# A nanobody against an HxlR-type helix-turn-helix protein

The starting design is a nanobody that rests all three of its binding loops on an HTH hxlR-type domain-containing protein from Sphingomonas. The structures and outcomes described here all come from computation, and none is a laboratory measurement.

Target sequence: MTISDDCAVTREDPLEKIEGRWTLQILLRLNAGEHRFSDLRSAIPRVSANILTDRLRTLERAGLVERRHLPPPHASHIYMLADLAAGLKPALDALSRWCAETRKAPLPARSTG

Starting nanobody: QVQLVESGGGLVQAGGSLRLSCAVSGRTSSVRVVGWFRQAPGKEREFVAGIGALSGRTYVADSAKGRFTISRDNAKNSVYLQMDSLKPEDTALYYCAAIDSNNGPYRDVESYYDYWGQGTQVTVSS

Modelled complex:
């Protein structure tokens, strides 16, 4: 979230808040429900812990993701879509449907081989 | 598989209270949300309240705010809907439903809730 050119938090293009490798994958997973950090790591196996941490912090500062610390015995952080992300859910739903259909498609650019 | 069994429905006078229970069993470690829906005759099914299985964060629909409270008992794998100040318009078949994180995000919106109970009838007389 830090803006290197300015000293203060400024309004940013909303699309910048969902840019970056892995950001859409994180949002799509959280759209289905809350996740632990390890759940997200398993669901996005190529993301490094440092990058996942950075993306989650960015999404949290952007108001799209909320983090909560779970008390013992399962003391860990859990992530969920924030209430302010409600406007984004229809778009995430549509993107999720597109991803599901694309993975099934037997069609032209992606052959079975 | 996750199984959901509702109980606690019945007939109650307007202004009265009921507590619905949803027993969650099976492979519950991947359940992330448990929610209550209701469907009155001739109407579409609508969301009532939901709770994060891990976080305990609650969401209550506008029509139920201030009157209904959702809670959970993780030791019993149960979710409760306490319904107070009941009105005849609350009459409906109430369903418990759950979202499973293992089914992934590439699904239709309506199928986000992977598991559904049989429903329990709530009838509020005036």
């Amino acid at each position: 979230m830090t803006i290197s050119d300015d000293c203060a938090v400024t309004r940013e293009d909303p699309l910048e808040k969902i840019e970056g490798r892995w950001t859409l994958q994180i949002l799509l997973r959280l759209n289905a429900g809350e996740h632990r950090f390890s759940d997200l790591r398993s669901a996005i196996p190529r993301v490094s812990a440092n990058i996942l941490t950075d993306r989650l912090r960015t999404l949290e500062r952007a108001g799209l993701v909320e983090r909560r610390h779970l008390p013992p015995p399962h003391a860990s952080h859990i992530y969920m879509l924030a209430d302010l992300a409600a406007g984004l859910k229809p778009a995430l739903d549509a993107l999720s449907r597109w991803c599901a259909e694309t993975r099934k498609a037997p069609l032209p650019a992606r052959s079975t081989g | 598989q996750v199984q959901l069994v509702e109980s606690g429905g019945g007939l109650v006078q307007a202004g009265g209270s009921l507590r619905l229970s949803c027993a969650v069993s099976g492979r519950t470690s991947s359940v992330r949300v448990v929610g209550w829906f209701r469907q009155a005759p001739g109407k579409e099914r609508e969301f009532v309240a939901g709770i994060g299985a891990l976080s305990g964060r609650t969401y209550v629909a506008d029509s139920a705010k201030g009157r209904f409270t959702i809670s959970r008992d993780n030791a019993k794998n149960s979710v409760y809907l306490q319904m107070d100040s009941l009105k005849p318009e609350d009459t409906a078949l109430y369903y418990c439903a759950a979202i499973d994180s293992n089914n992934g995000p590439y699904r239709d919106v309506e199928s986000y809730y992977d598991y559904w109970g049989q429903g329990t009838q709530v009838t509020v007389s005036s």

Numbering runs sequentially along each chain, without an antibody scheme, and mutations are always in the binder. In CDR1, R32 forms a salt bridge with target D39, and V33 lies against target G33. In CDR2, A53, L54 and S55 make backbone hydrogen bonds with target E34, while R57 pairs with target E66 and D83. In CDR3, I99 and Y112 cover target A32, S101 has a backbone hydrogen bond with target R29, and Y106 leans on target C99 and R103.

Each candidate is built on the working design, the best so far, and compared with it.

## CDR2 and its partners in CDR3

What happens with G to Y at position 52 and R to K at position 57? G52 only grazes target E34, while R57 bridges target E66 and D83 and rests on M80.

Predicted binding is weaker, and the starting design stays. No reliable pose emerges. Tyrosine may crowd the loop, or lysine may span the two acids less well than arginine's broad charged group.

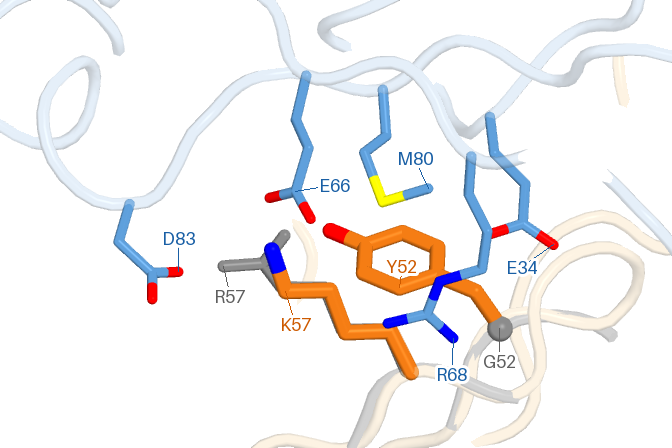
R to K at 57 and G to Y at 52 are laid onto the earlier pose near target E34, E66, R68, M80 and D83, with old side chains gray, new ones orange and target residues blue. Throughout, dashed lines are the polar contacts of just the one model drawn; the text counts only contacts that most of the models share.

How does a candidate fare with S to Q at position 55, Y to M at position 106 and R to Y at position 107? S55 hydrogen-bonds to target E34, Y106 contacts target C99 and R103, and R107 brushes target S96, R97 and A100.

It underperforms in silico and is dropped. Its placement is uncertain, though glutamine may be too long to reproduce serine's close bond, and methionine lacks tyrosine's flat surface.

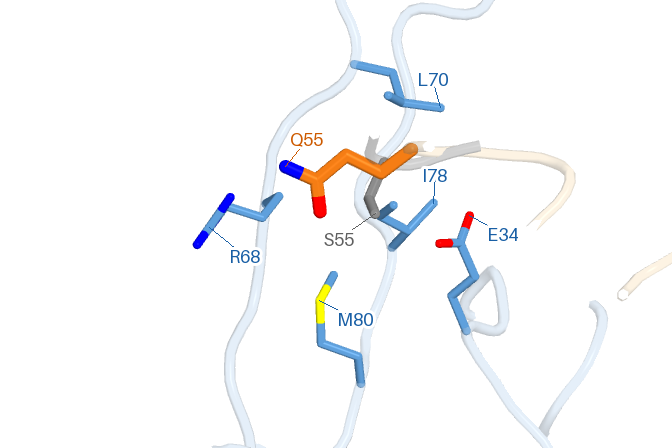
S to Q at 55 is shown with target E34, R68, L70, I78 and M80.

What about G to L at position 52, Y to W at position 59 and I to L at position 99? G52 and Y59 lightly touch target E34 and M80 respectively, and I99 sits against target A32.

Predicted binding is much weaker, with no dependable pose. Both bulky replacements of G52 belong to discarded candidates, which suggests little room there, although neither comes alone.

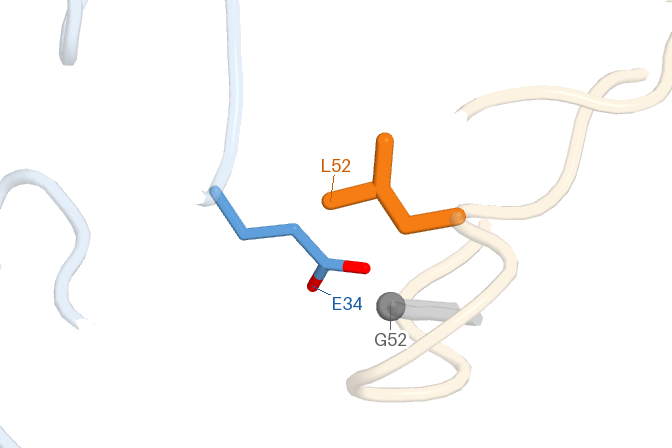
G to L at 52 is shown beside target E34.

What follows from S to Y at position 55 and I to T at position 99? The serine bonds to target E34, and the isoleucine covers target A32.

The candidate underperforms in silico and cannot be placed with confidence, so the working design stands. Tyrosine, like glutamine, may be too large at 55, while threonine offers A32 less nonpolar surface.

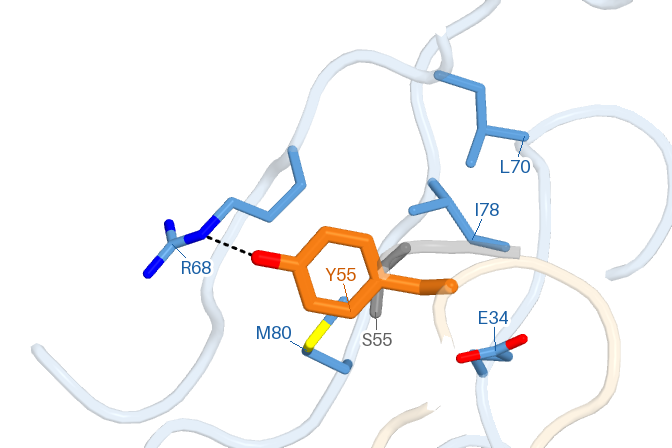
S to Y at 55 is shown with target E34, R68, L70, I78 and M80.

## Arginines across the three loops

What is the effect of R to K at position 32 with R to T at position 107? R32 makes the salt bridge to target D39, and R107 skims target S96, R97 and A100.

Predicted binding weakens, and neither mutation is kept. The pose is unresolved. Lysine preserves the charge, so arginine's reach and shape may matter at 32, but the threonine could also be responsible.

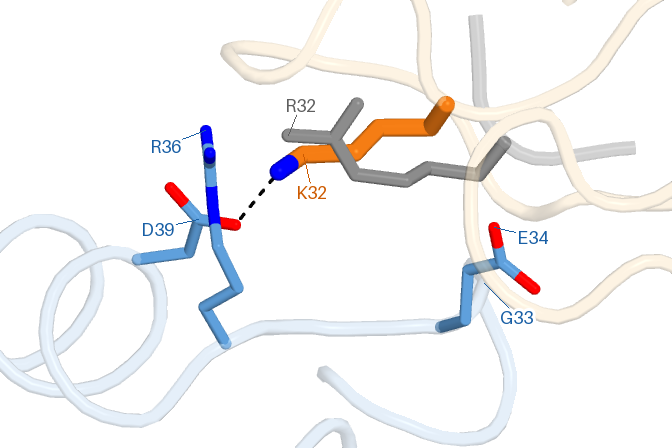
R to K at 32 is shown with target G33, E34, R36 and D39.

And R to Y at position 57 with R to N at position 107? R57 contacts target E66, D83 and M80, while R107 has only its light touch on the target helix around S96.

Predicted binding is about the same, and the working design is unchanged. Y57 gives up the salt bridges but still lies on target M80 and hydrogen-bonds to D83. N107 grazes the same residues as before, and binder L54 gains target H74. These contacts may offset the lost charge pairs.

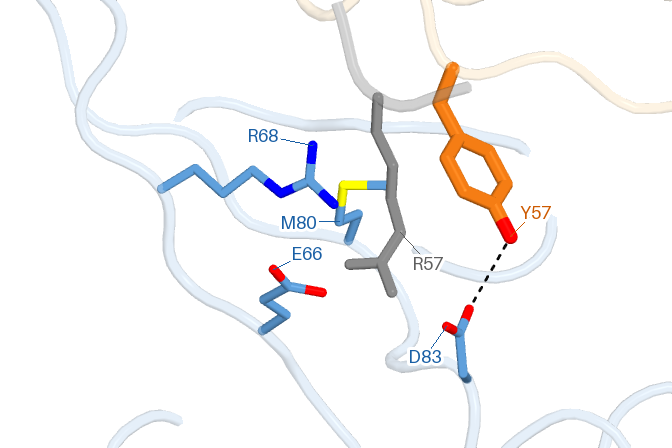
R to Y at 57 is shown with target E66, R68, M80 and D83.

## CDR3 and the target helices

What comes of S to P at position 101 and P to Y at position 105? S101 has a backbone hydrogen bond with target R29, and P105 makes no lasting contact.

This candidate outperforms in silico and becomes the working design. P101 keeps the backbone bond and adds contact with target H35, while Y105 just reaches target R29. Moving the proline may favor a better-fitting loop shape, though the two contributions cannot be separated.

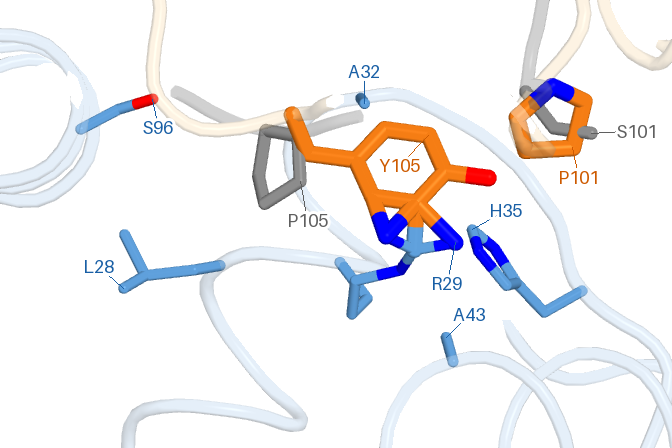
P to Y at 105 and S to P at 101 are shown with target L28, R29, A32, H35, A43 and S96.

What does Y to R at position 106 do alongside R to N at position 107? Y106 now rests against target L28, S96 and C99, and R107 has a backbone hydrogen bond with target S96.

Predicted binding is stronger, and both mutations carry forward. The pose shifts: R106 lies against target A43 and bonds to its backbone, despite the like charge of target R29 nearby, and N107 has no steady contact. Binder R32, V33 and I99 gain packing with target D39, G33 and A32 respectively. Binder P101 loses its bond to target R29, and binder D108 and V109 leave target R97 and D93. The gain may come from this overall reseating.

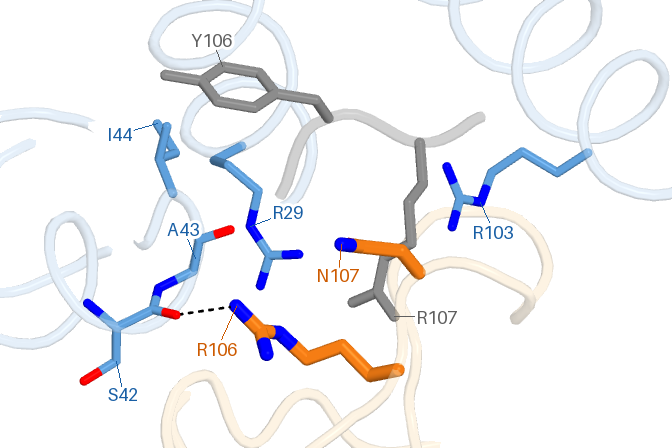
Y to R at 106 and R to N at 107 are shown near target R29, S42, A43, I44 and R103, with the old binder laid onto the new pose.

How do I to R at position 99 and N to G at position 102 perform together? I99 covers target A32, and N102 hydrogen-bonds to target D39 and S42.

They underperform in silico by a wide margin and are set aside. In a shifted pose, R99 sits near the positive target R29 and G102 has no lasting contact. Binder R57 gains a salt bridge to target E66, but binder P101 and Y112 lose target H35 and R29. Repulsion and lost hydrogen bonds plausibly hurt in this arrangement.

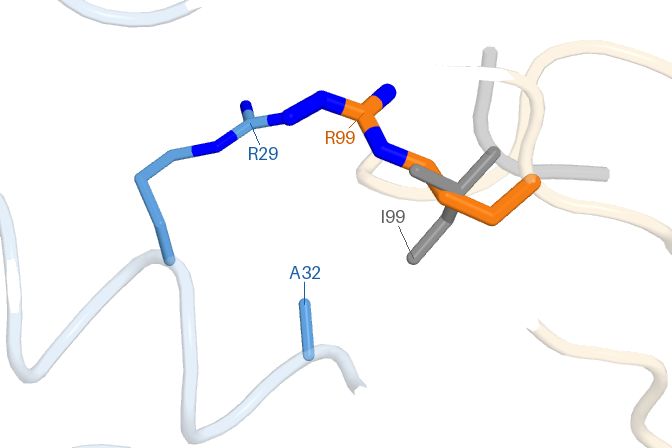
I to R at 99 is shown with target R29 and A32.

## CDR1 and the region around target D39

What about R to Y at position 32 with N to G at position 102? R32 lies against target D39 and forms a salt bridge with it, close to the like-charged target R36. N102 bonds to target D39 and S42.

Predicted binding is far weaker, and the working design stays. No trustworthy pose appears, perhaps because D39 loses two partners at once.

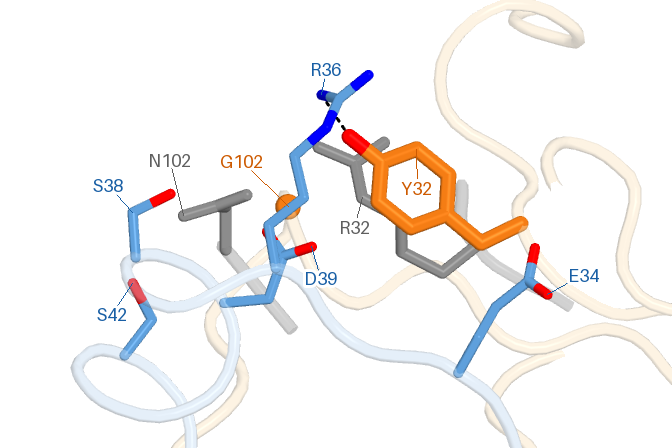
R to Y at 32 and N to G at 102 are shown with target E34, R36, S38, D39 and S42.

How does R to Y at position 32 fare with A to I at position 53? R32 pairs with target D39, and A53 has a backbone hydrogen bond with target E34.

This candidate also underperforms heavily in silico, with no settled pose. Tyrosine cannot form the salt bridge, and branched isoleucine may disturb the loop's close approach to E34.

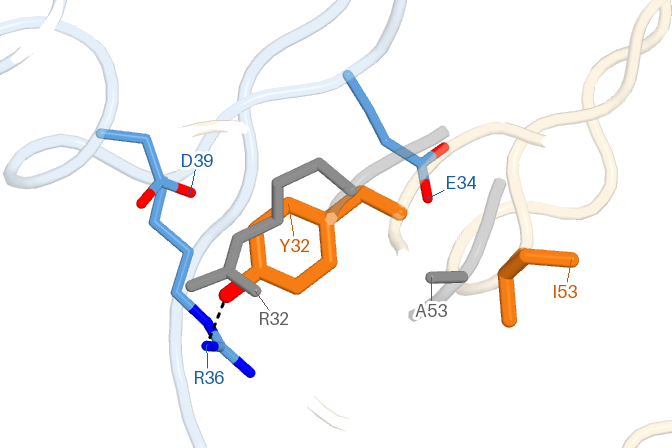
R to Y at 32 and A to I at 53 are shown with target E34, R36 and D39.

And R to Y at position 32 with I to R at position 99? The original residues contact target D39 and A32 respectively.

Again predicted binding is much weaker and the pose uncertain, so nothing is retained. Y32 is common to these three candidates, which points to the lost salt bridge without isolating it.

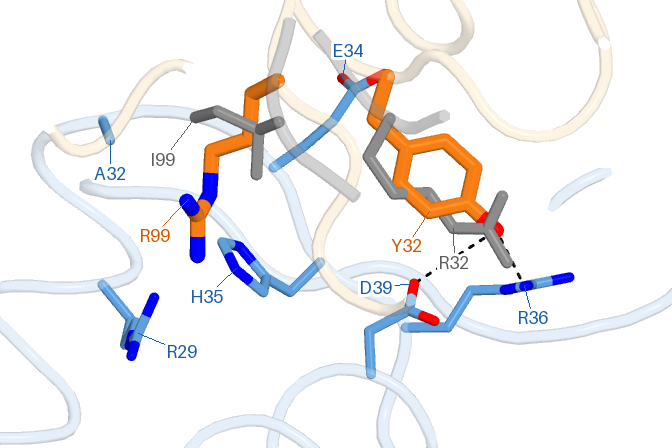
R to Y at 32 and I to R at 99 are shown with target R29, A32, E34, H35, R36 and D39.

## CDR3 and neighboring CDR1

What results from N to G at position 102, G to Y at position 104 and V to S at position 109? N102 bonds to target D39 and S42, while G104 and V109 have no steady target partners.

The candidate greatly underperforms in silico and is discarded. The pose moves, with Y104 lying against target R29 and bonding to R103. G102 and S109 merely brush target R29 and A100. Binder L54 gains target I78, but binder V33 loses target G33 and binder Y112 loses target L28 and R29. The new contacts apparently do not repay these losses.

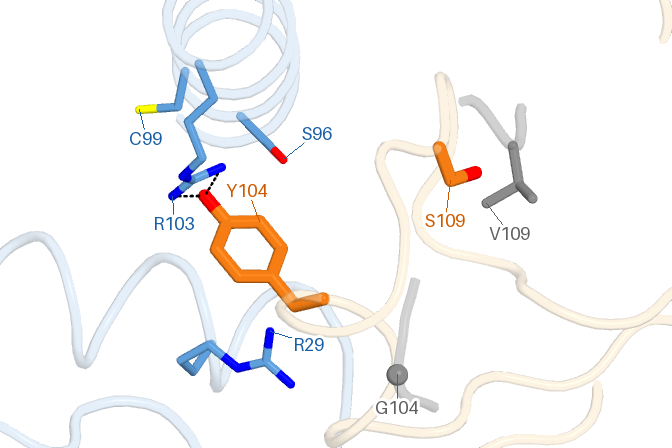
G to Y at 104 and V to S at 109 are shown near target R29, S96, C99 and R103, with the old binder laid onto the new pose.

What happens when I to R at position 99 and N to G at position 102 come with E to P at position 110? I99 covers target A32, N102 bonds to target D39 and S42, and E110 has no lasting contact.

Predicted binding is stronger, and all three enter the working design. In a new pose, G102 makes a backbone hydrogen bond with target R29, and R99 only grazes target A32. Binder R32 gains target E34, binder L54 gains target I78, and binder S55 gains a backbone bond with target R68. Packing on target D39, G33 and R36 is lost.

The same pair fares far worse without P110, so proline makes the difference in this setting. It has no steady target contact and probably acts by restricting the loop's shape, although removing a charge may also matter.

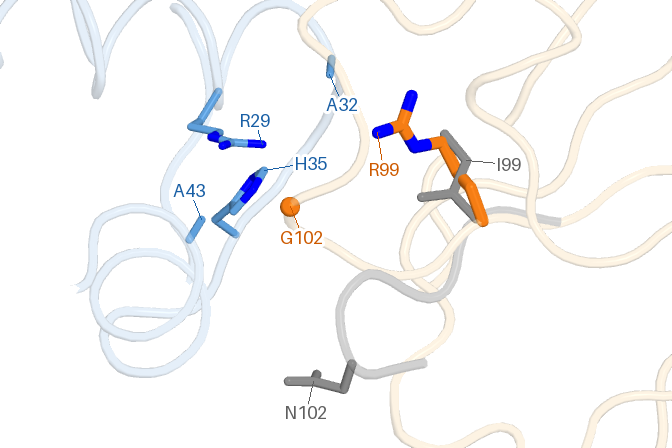
N to G at 102 and I to R at 99 are shown near target R29, A32, H35 and A43, with the old binder laid onto the new pose.

What about V to L at position 33 and S to E at position 111? V33 lightly touches target A32 and G33, and S111 has no steady partner on the target.

The candidate outperforms in silico and takes over as the working design. L33 only skims target A32 and E111 makes no lasting contact, so the contacts do not explain the gain.

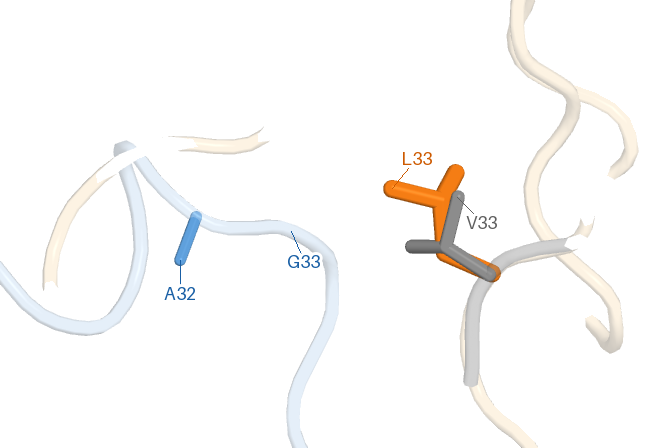
V to L at 33 is shown with target A32 and G33.

What follows from G to A at position 102 and Y to K at position 105? G102 now has backbone hydrogen bonds with target R29 and H35. Y105 lies against target L28, R29, S96 and C99, with a backbone bond to N31 and a hydrogen bond to R103.

Predicted binding is far weaker, no reliable pose emerges, and both mutations are dropped. Alanine may obstruct a close backbone approach, while lysine replaces a well-seated ring with positive charge near two target arginines.

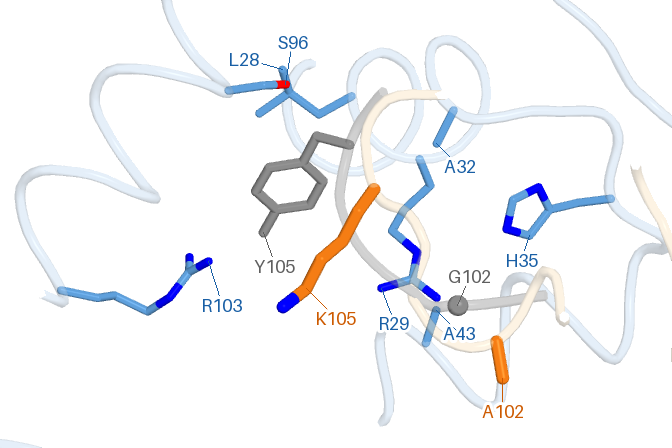
Y to K at 105 and G to A at 102 are shown with target L28, R29, A32, H35, A43, S96 and R103.

## The whole interface

The best design is the one that adds L33 and E111, keeping R99, P101, G102, Y105, R106, N107 and P110 from earlier candidates. Its predicted binding is far stronger than that of the starting design, and its interface is modelled with confidence.

Final nanobody: QVQLVESGGGLVQAGGSLRLSCAVSGRTSSVRLVGWFRQAPGKEREFVAGIGALSGRTYVADSAKGRFTISRDNAKNSVYLQMDSLKPEDTALYYCAARDPGNGYRNDVPEYYDYWGQGTQVTVSS

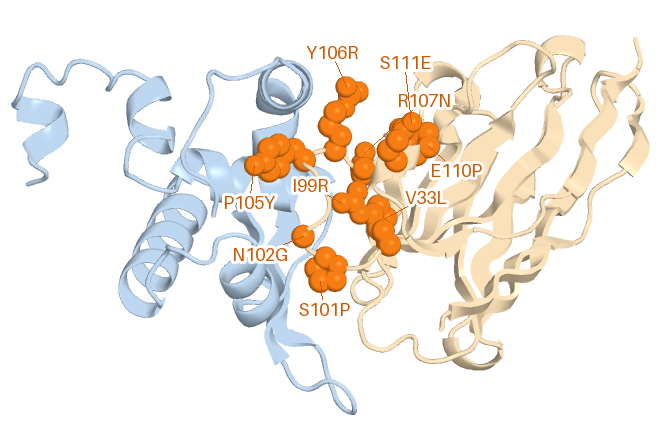
The final complex shows the target in pale blue and the binder in pale orange, with side chains that differ from the start as orange spheres.

What does this target want from a binder? The predictions favor arginine at 32 to pair with target D39, and an intact CDR2 against target E34. That means glycine at 52, small A53 and S55, and a nonpolar L54 against target L70, H74 and I78. Position 57 suits a side chain that can both cover target M80 and bond to D83: arginine does so, and tyrosine looks comparable in the one candidate that carries it.

In CDR3, the predictions favor P101 against target D39, glycine at 102 for backbone bonds with target R29 and H35, and an aromatic Y105 among target L28, R29, S96 and C99. R106 ends in a salt bridge with target D93, and N107 rests on target A32. R99 and G102 are favored only in the company of P110.

The predictions count against bulk at 52, 53 and 55, lysine or tyrosine at 32, lysine at 57, and alanine at 102 combined with lysine at 105. Each of these warnings comes from candidates with several mutations, so the blame on any single position remains an inference.